The target was a cysteine proteinase inhibitor from Pentapetalae.

Target sequence: MATLGGATPSSQNSTEIDSLARFAVEEHNKKENALLEFAKVVKAKEQVVAGTMHHLTVEVIDAGAKKLYEAKVWVKPWLNFKELQEFKPAGDSA

Starting nanobody (VHH), numbered sequentially rather than by an antibody scheme: QVQLQESGGGLVQAGGSLRLSCAAAGRVSSLRFMGWFRQAPGKEREFVGTMDLRASATYYADSVKGRFIISRDNAKNTVYLQMNSLKPEDTAVYYCAAQTSVIGNFLENAYWGQGTQVTVSS

Computed backbone of the complex, before any changes:
């Protein structure tokens, strides 16, 4: 996947960003047989690629505890395509 | 909010060329994608190509890559589809589509034009 520019703060409304984050959590749960509950989006950036790459910092509930994850979701709206590229525990904040 | 008007359709012989135009009016400053879909009789509307208006990057369906070129004229809020090396299977109604969202799928969220017929004779 080629990056056409750097990631910038998302310009999309919060409802659309939340739906993308829920998609990421749901896909992760299916792939890993996990039970994370989506809580909220903490940070969202978008990046021009073939379509857009969305870099989301997502707060989830894991067995009652709040945790932060970093998700990358690739979207091509003209194909009704969404794909979870990465979902990992957030590293230490800088 | 956004109105789209296609023009440039017509009858052309196989191997020929045709240029379609799509002029956007209304609240155009927030549009992110403008592009083209087509629909042949009895078939579903299919993607042809689109331009990310912020990046000026273009993306095409495999069936038209190398033959169709999308360009724009920002002063006129107009996107063009240059169709070269036309084949009979390119015969369809061509629809312009435009969308502000980078997330929502086009079929549910885009503004659409009325369509322009392209017929490629063998």
């Amino acid at each position: 996947m080629a990056t056409l520019g750097g990631a910038t703060p998302s310009s999309q409304n919060s409802t659309e960003i939340d739906s993308l984050a829920r998609f990421a959590v749901e896909e992760h749960n299916k792939k890993e047989n996990a039970l994370l509950e989506f809580a909220k989006v903490v940070k969202a950036k978008e990046q021009v690629v073939a379509g857009t790459m969305h870099h989301l910092t997502v707060e989830v509930i894991d067995a009652g505890a709040k945790k932060l994850y970093e998700a990358k979701v690739w979207v091509k709206p003209w194909l009704n395509f969404k794909e979870l590229q990465e979902f990992k525990p957030a590293g230490d904040s800088a | 909010q956004v109105q789209l008007q296609e023009s440039g359709g017509g009858l052309v012989q196989a191997g020929g060329s045709l240029r379609l135009s799509c002029a956007a009016a209304g609240r155009v400053s927030s549009l992110r994608f403008m592009g083209w879909f087509r629909q042949a009789p009895g078939k579903e509307r299919e993607f042809v190509g689109t331009m990310d208006l912020r990046a000026s990057a273009t993306y095409y369906a495999d069936s038209v890559k190398g033959r169709f070129i999308i360009s724009r004229d920002n002063a006129k809020n107009t996107v063009y589809l240059q169709m070269n090396s036309l084949k009979p299977e390119d015969t369809a109604v061509y629809y312009c589509a435009a969308q502000t969202s980078v997330i929502g799928n086009f079929l549910e969220n885009a503004y659409w034009g009325q369509g322009t017929q392209v017929t490629v004779s063998s």

All structures and binding effects described here are predictions, and none was measured.

## Round 1: V102->G

V102, in the binder's CDR3, packed against target Q12 and T52, and its backbone hydrogen-bonded to Q12. With V102->G, the design ranked worse than the start, which remained the reference. No reliable pose emerged. Glycine probably both removed the packing and loosened the loop.

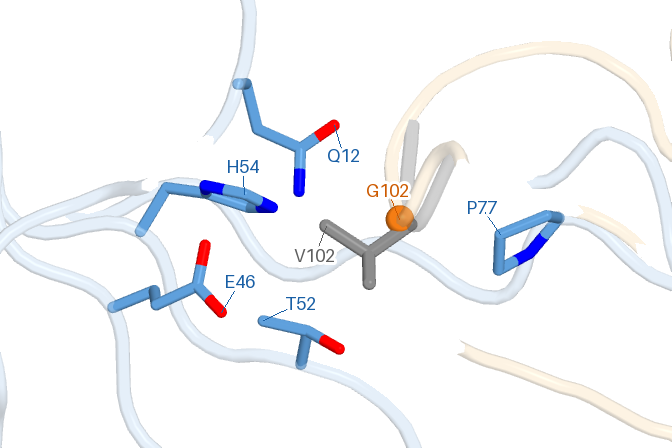
V102->G near target Q12 and T52, with the old side chain gray, the new one orange and target residues blue. These views use one predicted model apiece and draw its polar contacts as dashes; the text follows the consensus of the predictions, so the two can differ.

## Round 2: D52->P + S101->P + F106->H

Binder D52 (CDR2) grazed target V48. In CDR3, S101 hydrogen-bonded to target E16, while F106 lay against P77 and W78 and made a backbone hydrogen bond with P77. The combined mutations ranked far worse, and their placement was uncertain. Prolines may have distorted the loops, and histidine is less hydrophobic than phenylalanine, but the effects could not be separated.

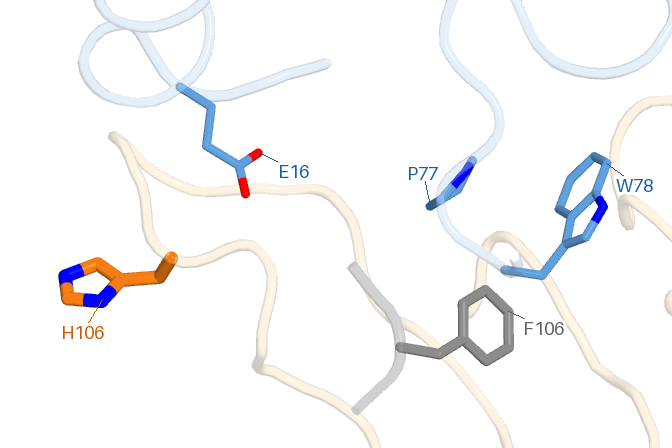
F106->H beside target E16, P77 and W78, with the variant laid onto the reference pose.

## Round 3: Q99->E

The binder's CDR3 residue Q99 only brushed target P77. Q99->E ranked far worse and gave no dependable pose. So light a contact did not explain the drop, though a charge in a sheltered spot may have been costly.

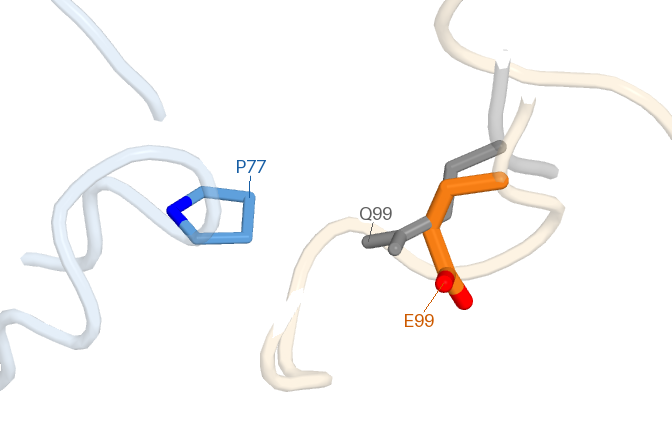
Q99->E next to target P77.

## Round 4: D52->E

This mutation lengthened binder D52, which scarcely reached target V48, while keeping its charge. The ranking held about level, and the reference stayed. E52 packed on V48, and contacts shifted elsewhere: binder R32 gained a hydrogen bond to target S11, while binder R54 lost one to T8. Gains and losses may have cancelled.

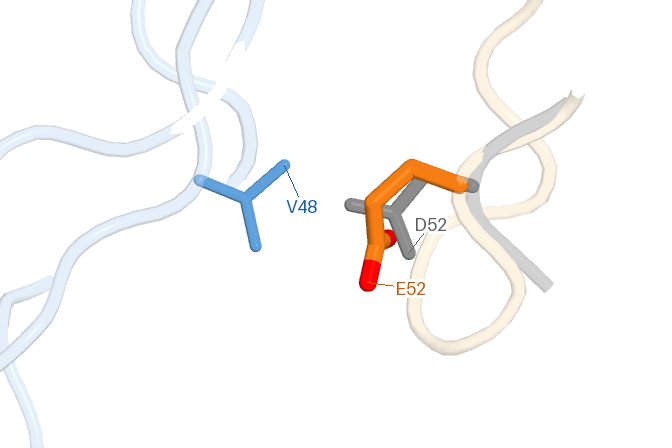
D52->E next to target V48.

## Round 5: Y59->F

Y59 in CDR2 rested on target A50 and W78 and hydrogen-bonded to the V49 backbone. Removing its hydroxyl with Y59->F left the ranking essentially unchanged, and tyrosine was retained. F59 lost the hydrogen bond but packed on target L4, V49, A50 and W78, suggesting that the ring mattered more than the hydroxyl.

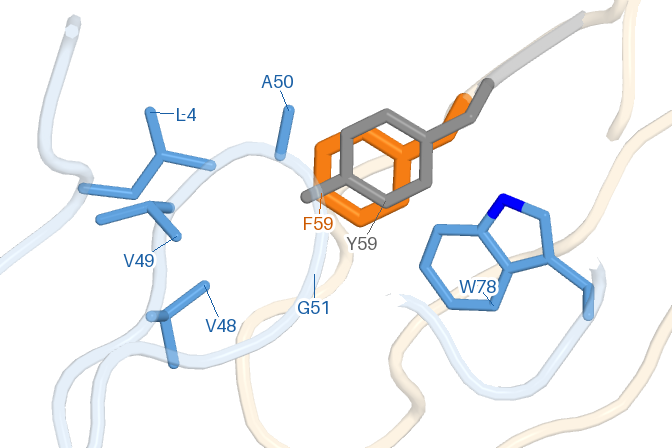
Y59->F among target L4, V49, A50 and W78.

## Round 6: V102->F

V102->F put an aromatic ring where the binder's valine met target Q12 and T52. The result ranked far worse. It could not be placed with confidence, plausibly because the site had too little room for the ring.

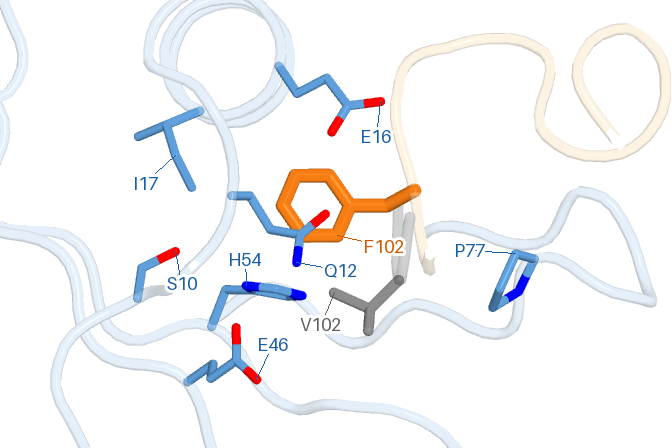
V102->F near target Q12, E46 and H54, with the variant laid onto the reference pose.

## Round 7: F33->M

F33 in CDR1 packed against the target's loop residues P77 and W78. F33->M ranked better and became the reference. M33 kept only the W78 contact. Binder R32 gained a hydrogen bond to target S11, while binder F37 left W78 and R54 lost its bond to T8. Similar shifts had brought no benefit in round 4, so the contacts offered no clear explanation.

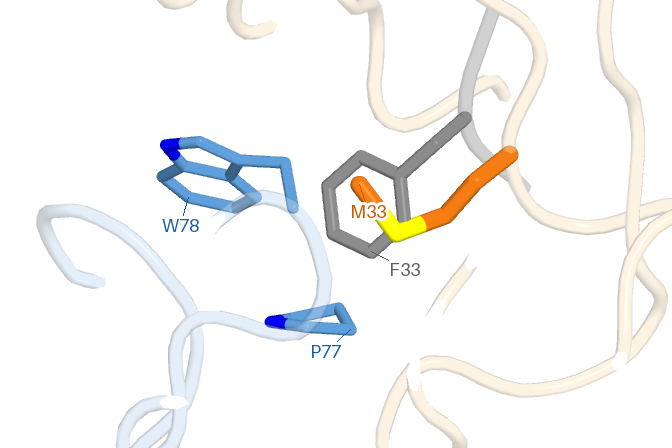
F33->M beside target P77 and W78.

## Round 8: V102->T

Binder V102, still against target Q12 and T52, was exchanged for a polar residue of similar shape. Against the M33 reference, V102->T ranked far worse. T102 kept the backbone bond to Q12 and added a side-chain one, but the valine's packing disappeared. Binder R32 and S101 also lost hydrogen bonds to target S11 and Q12, and F106 came off P77. In these surroundings, the hydroxyl apparently did not repay those losses.

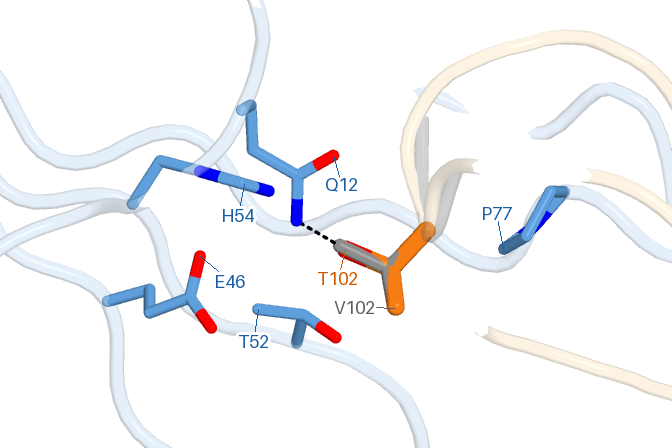
V102->T among target Q12, E46, T52 and H54.

## Round 9: I103->T

I103 in CDR3 nestled among target Q12, the helix residues E16 and L20, and the strand residue H54. The design carrying I103->T ranked far worse. T103 reached only Q12 and L20, so the smaller, more polar side chain probably left this hollow underfilled.

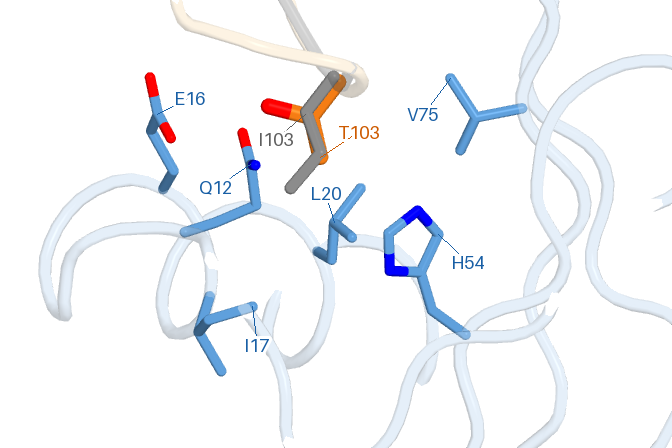
I103->T among target Q12, E16, L20 and H54.

## Round 10: R54->W

R54 in CDR2 formed a salt bridge with target E46. R54->W ranked far worse. W54 instead lay on target G5 and P9 and hydrogen-bonded to the G5 backbone, while binder V28 picked up the target's N-terminal residues. Binder R32, S101 and V102 lost hydrogen bonds to S11 or Q12. The new contacts seemed a poor substitute for the charge pair and the original pose.

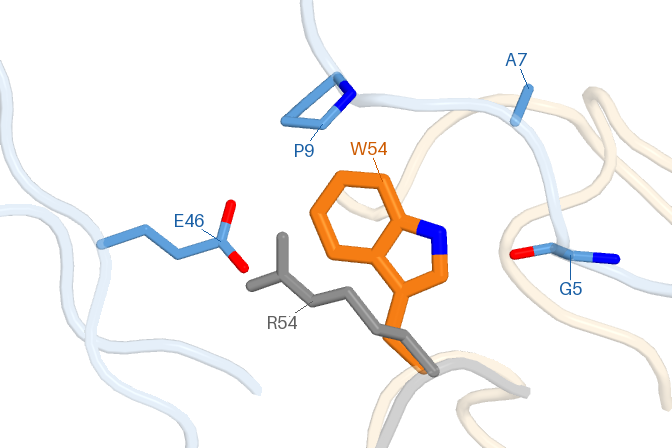
R54->W near target G5, P9 and E46, with the old binder laid onto the new pose.

## Round 11: R32->N

R32 in CDR1 also formed a salt bridge with target E46, and it hydrogen-bonded to S11. With R32->N the design ranked better, giving a new reference that carried M33 and N32. N32 merely skimmed target Q12, but binder R54 kept its salt bridge and now packed on target V48 and hydrogen-bonded to T52. Some contacts were lost, including binder S101's bond to Q12. Removing a neighboring arginine may have let R54 settle more closely around E46.

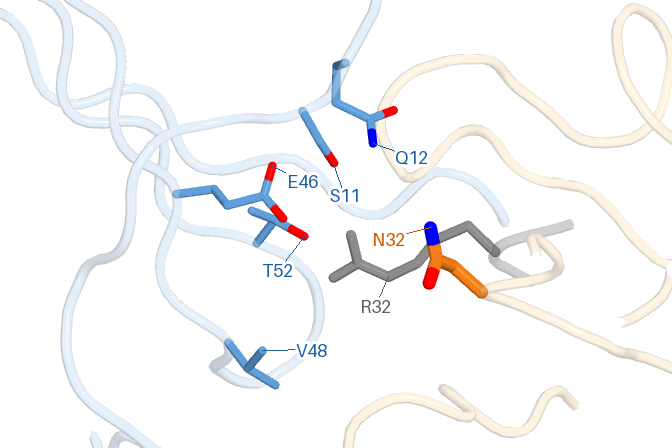
R32->N near target S11, Q12 and E46.

## Round 12: F106->W

F106->W enlarged the binder ring that sat on target P77 and W78. It ranked far worse than the reference. W106 touched the same residues, so the contacts did not account for the fall; the bulkier indole may have strained the fit.

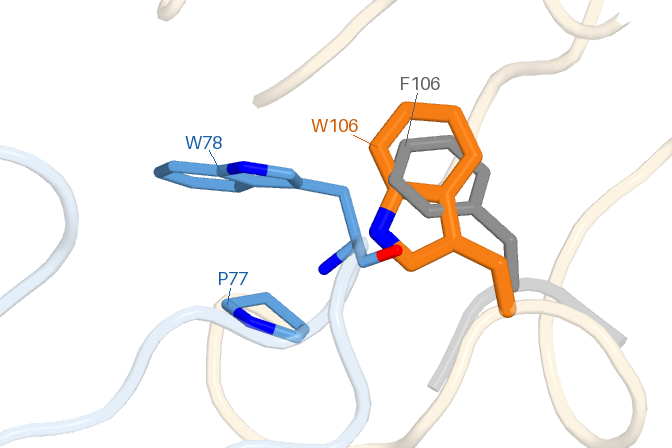
F106->W against target P77 and W78.

## Round 13: D52->T

Binder D52 lay at the edge of target V48 and G51. After D52->T, the design ranked far worse and had no trustworthy pose. Since glutamate had been tolerated, the carboxylate may have mattered, perhaps by organizing CDR2 or the nearby R54.

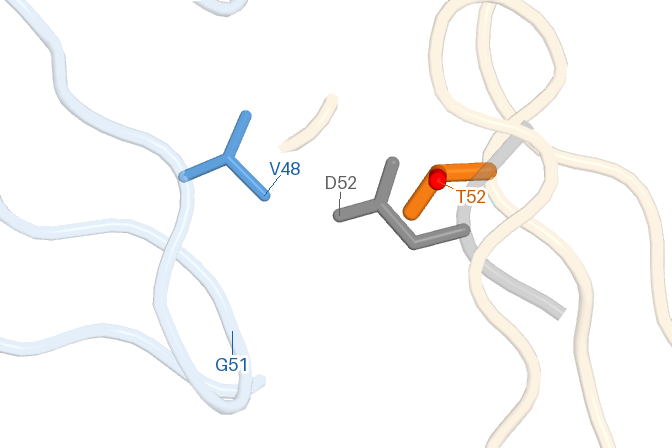
D52->T beside target V48 and G51.

## Round 14: R54->K + I103->L + F106->Y

Binder R54 paired with target E46, packed on V48 and hydrogen-bonded to T52 and the G51 backbone. Binder I103 filled the hollow by L20 and H54, and F106 covered P77 and W78. Together these conservative mutations ranked far worse, with no reliable pose. Lysine could probably not reproduce arginine's spread of hydrogen bonds, but no single mutation could be blamed.

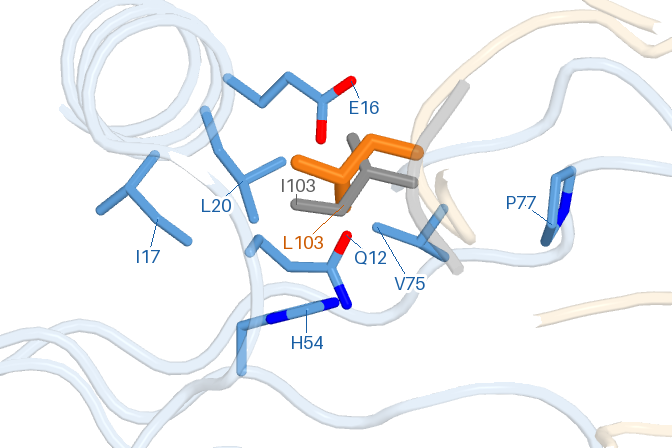
I103->L among target Q12, E16, L20 and H54.

## Round 15: M33->Y + T100->S + V102->T

Binder M33 now touched both target P77 and W78, T100 in CDR3 grazed Q12, and V102 held its place on Q12 and T52. This combination ranked better and took over as the reference.

Y33 packed on P77 and W78 and hydrogen-bonded to target T52, while S100 stayed peripheral. T102 kept the valine's packing and hydrogen-bonded through its side chain to target Q12 and E46, and through its backbone to Q12 and H54. Binder I103 also reached I17, and F106 regained its backbone bond with P77.

No mutation could be credited alone. The contrast with round 8 suggested that T102 depended on its neighbors: the earlier removal of R32 may have freed target E46, or Y33 may have steadied the pose.

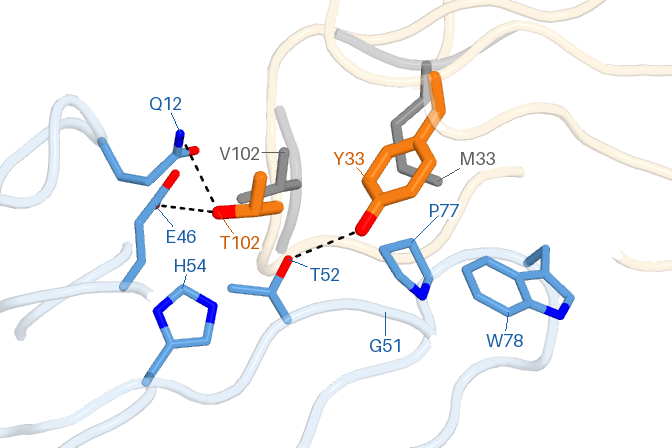
V102->T and M33->Y among target Q12, E46, T52, H54, P77 and W78.

## Round 16: I103->L

Binder I103, packed on target Q12, E16, I17, L20 and H54, was changed to leucine on its own. The variant ranked worse. L103 touched the same residues, but binder T102 lost its side-chain bond to Q12. The different branching probably nudged the loop.

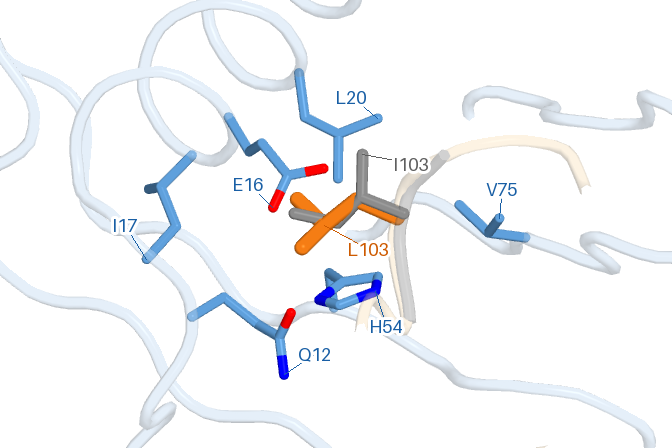
I103->L among target Q12, E16, I17, L20 and H54.

## Round 17: Y33->K

Binder Y33 bridged target T52 and the P77 and W78 loop. Y33->K ranked far worse, and its pose was unresolved. Phenylalanine, methionine and tyrosine had all been accommodated here, so a charge against this nonpolar patch was the likely problem.

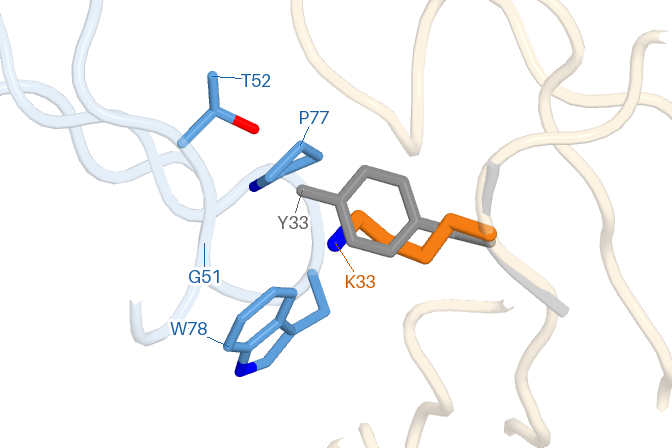
Y33->K near target T52, P77 and W78, with the variant laid onto the reference pose.

## Final design

The best design came from round 15 and differed from the start by R32->N + F33->Y + T100->S + V102->T. It ranked far better than the start, with a confidently predicted interface.

Final sequence: QVQLQESGGGLVQAGGSLRLSCAAAGRVSSLNYMGWFRQAPGKEREFVGTMDLRASATYYADSVKGRFIISRDNAKNTVYLQMNSLKPEDTAVYYCAAQSSTIGNFLENAYWGQGTQVTVSS

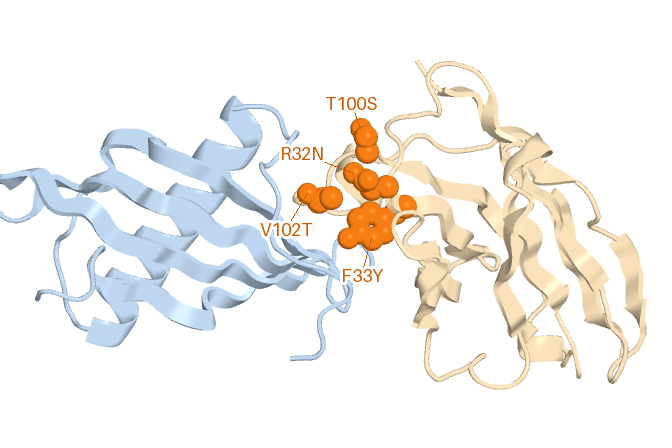
The final complex, with the target pale blue, the binder pale orange and the side chains that differ from the start as orange spheres.

## What the predictions favored

The predictions favored hydrophobic cover for target P77 and W78, supplied by binder Y33 and F106, with F47, T50 and Y59 also on W78. Position 33 suited an uncharged, largely nonpolar side chain, position 106 preferred phenylalanine to tryptophan, and position 59 accepted tyrosine or phenylalanine.

In CDR3, isoleucine at 103 best filled the hollow between the target's helix and H54, flanked by S101 bonding to target E16 and N105 to N80. Position 102 needed a small branched residue: valine, or threonine in the company of N32, Y33 and S100. Around target E46, the favored arrangement was arginine at binder 54, asparagine rather than another arginine at 32, and an acidic residue at 52.

The changes to avoid were a charge at binder 33 or 99, glycine or a bulky ring at 102, threonine at 52 or 103, and tryptophan at 54 or 106.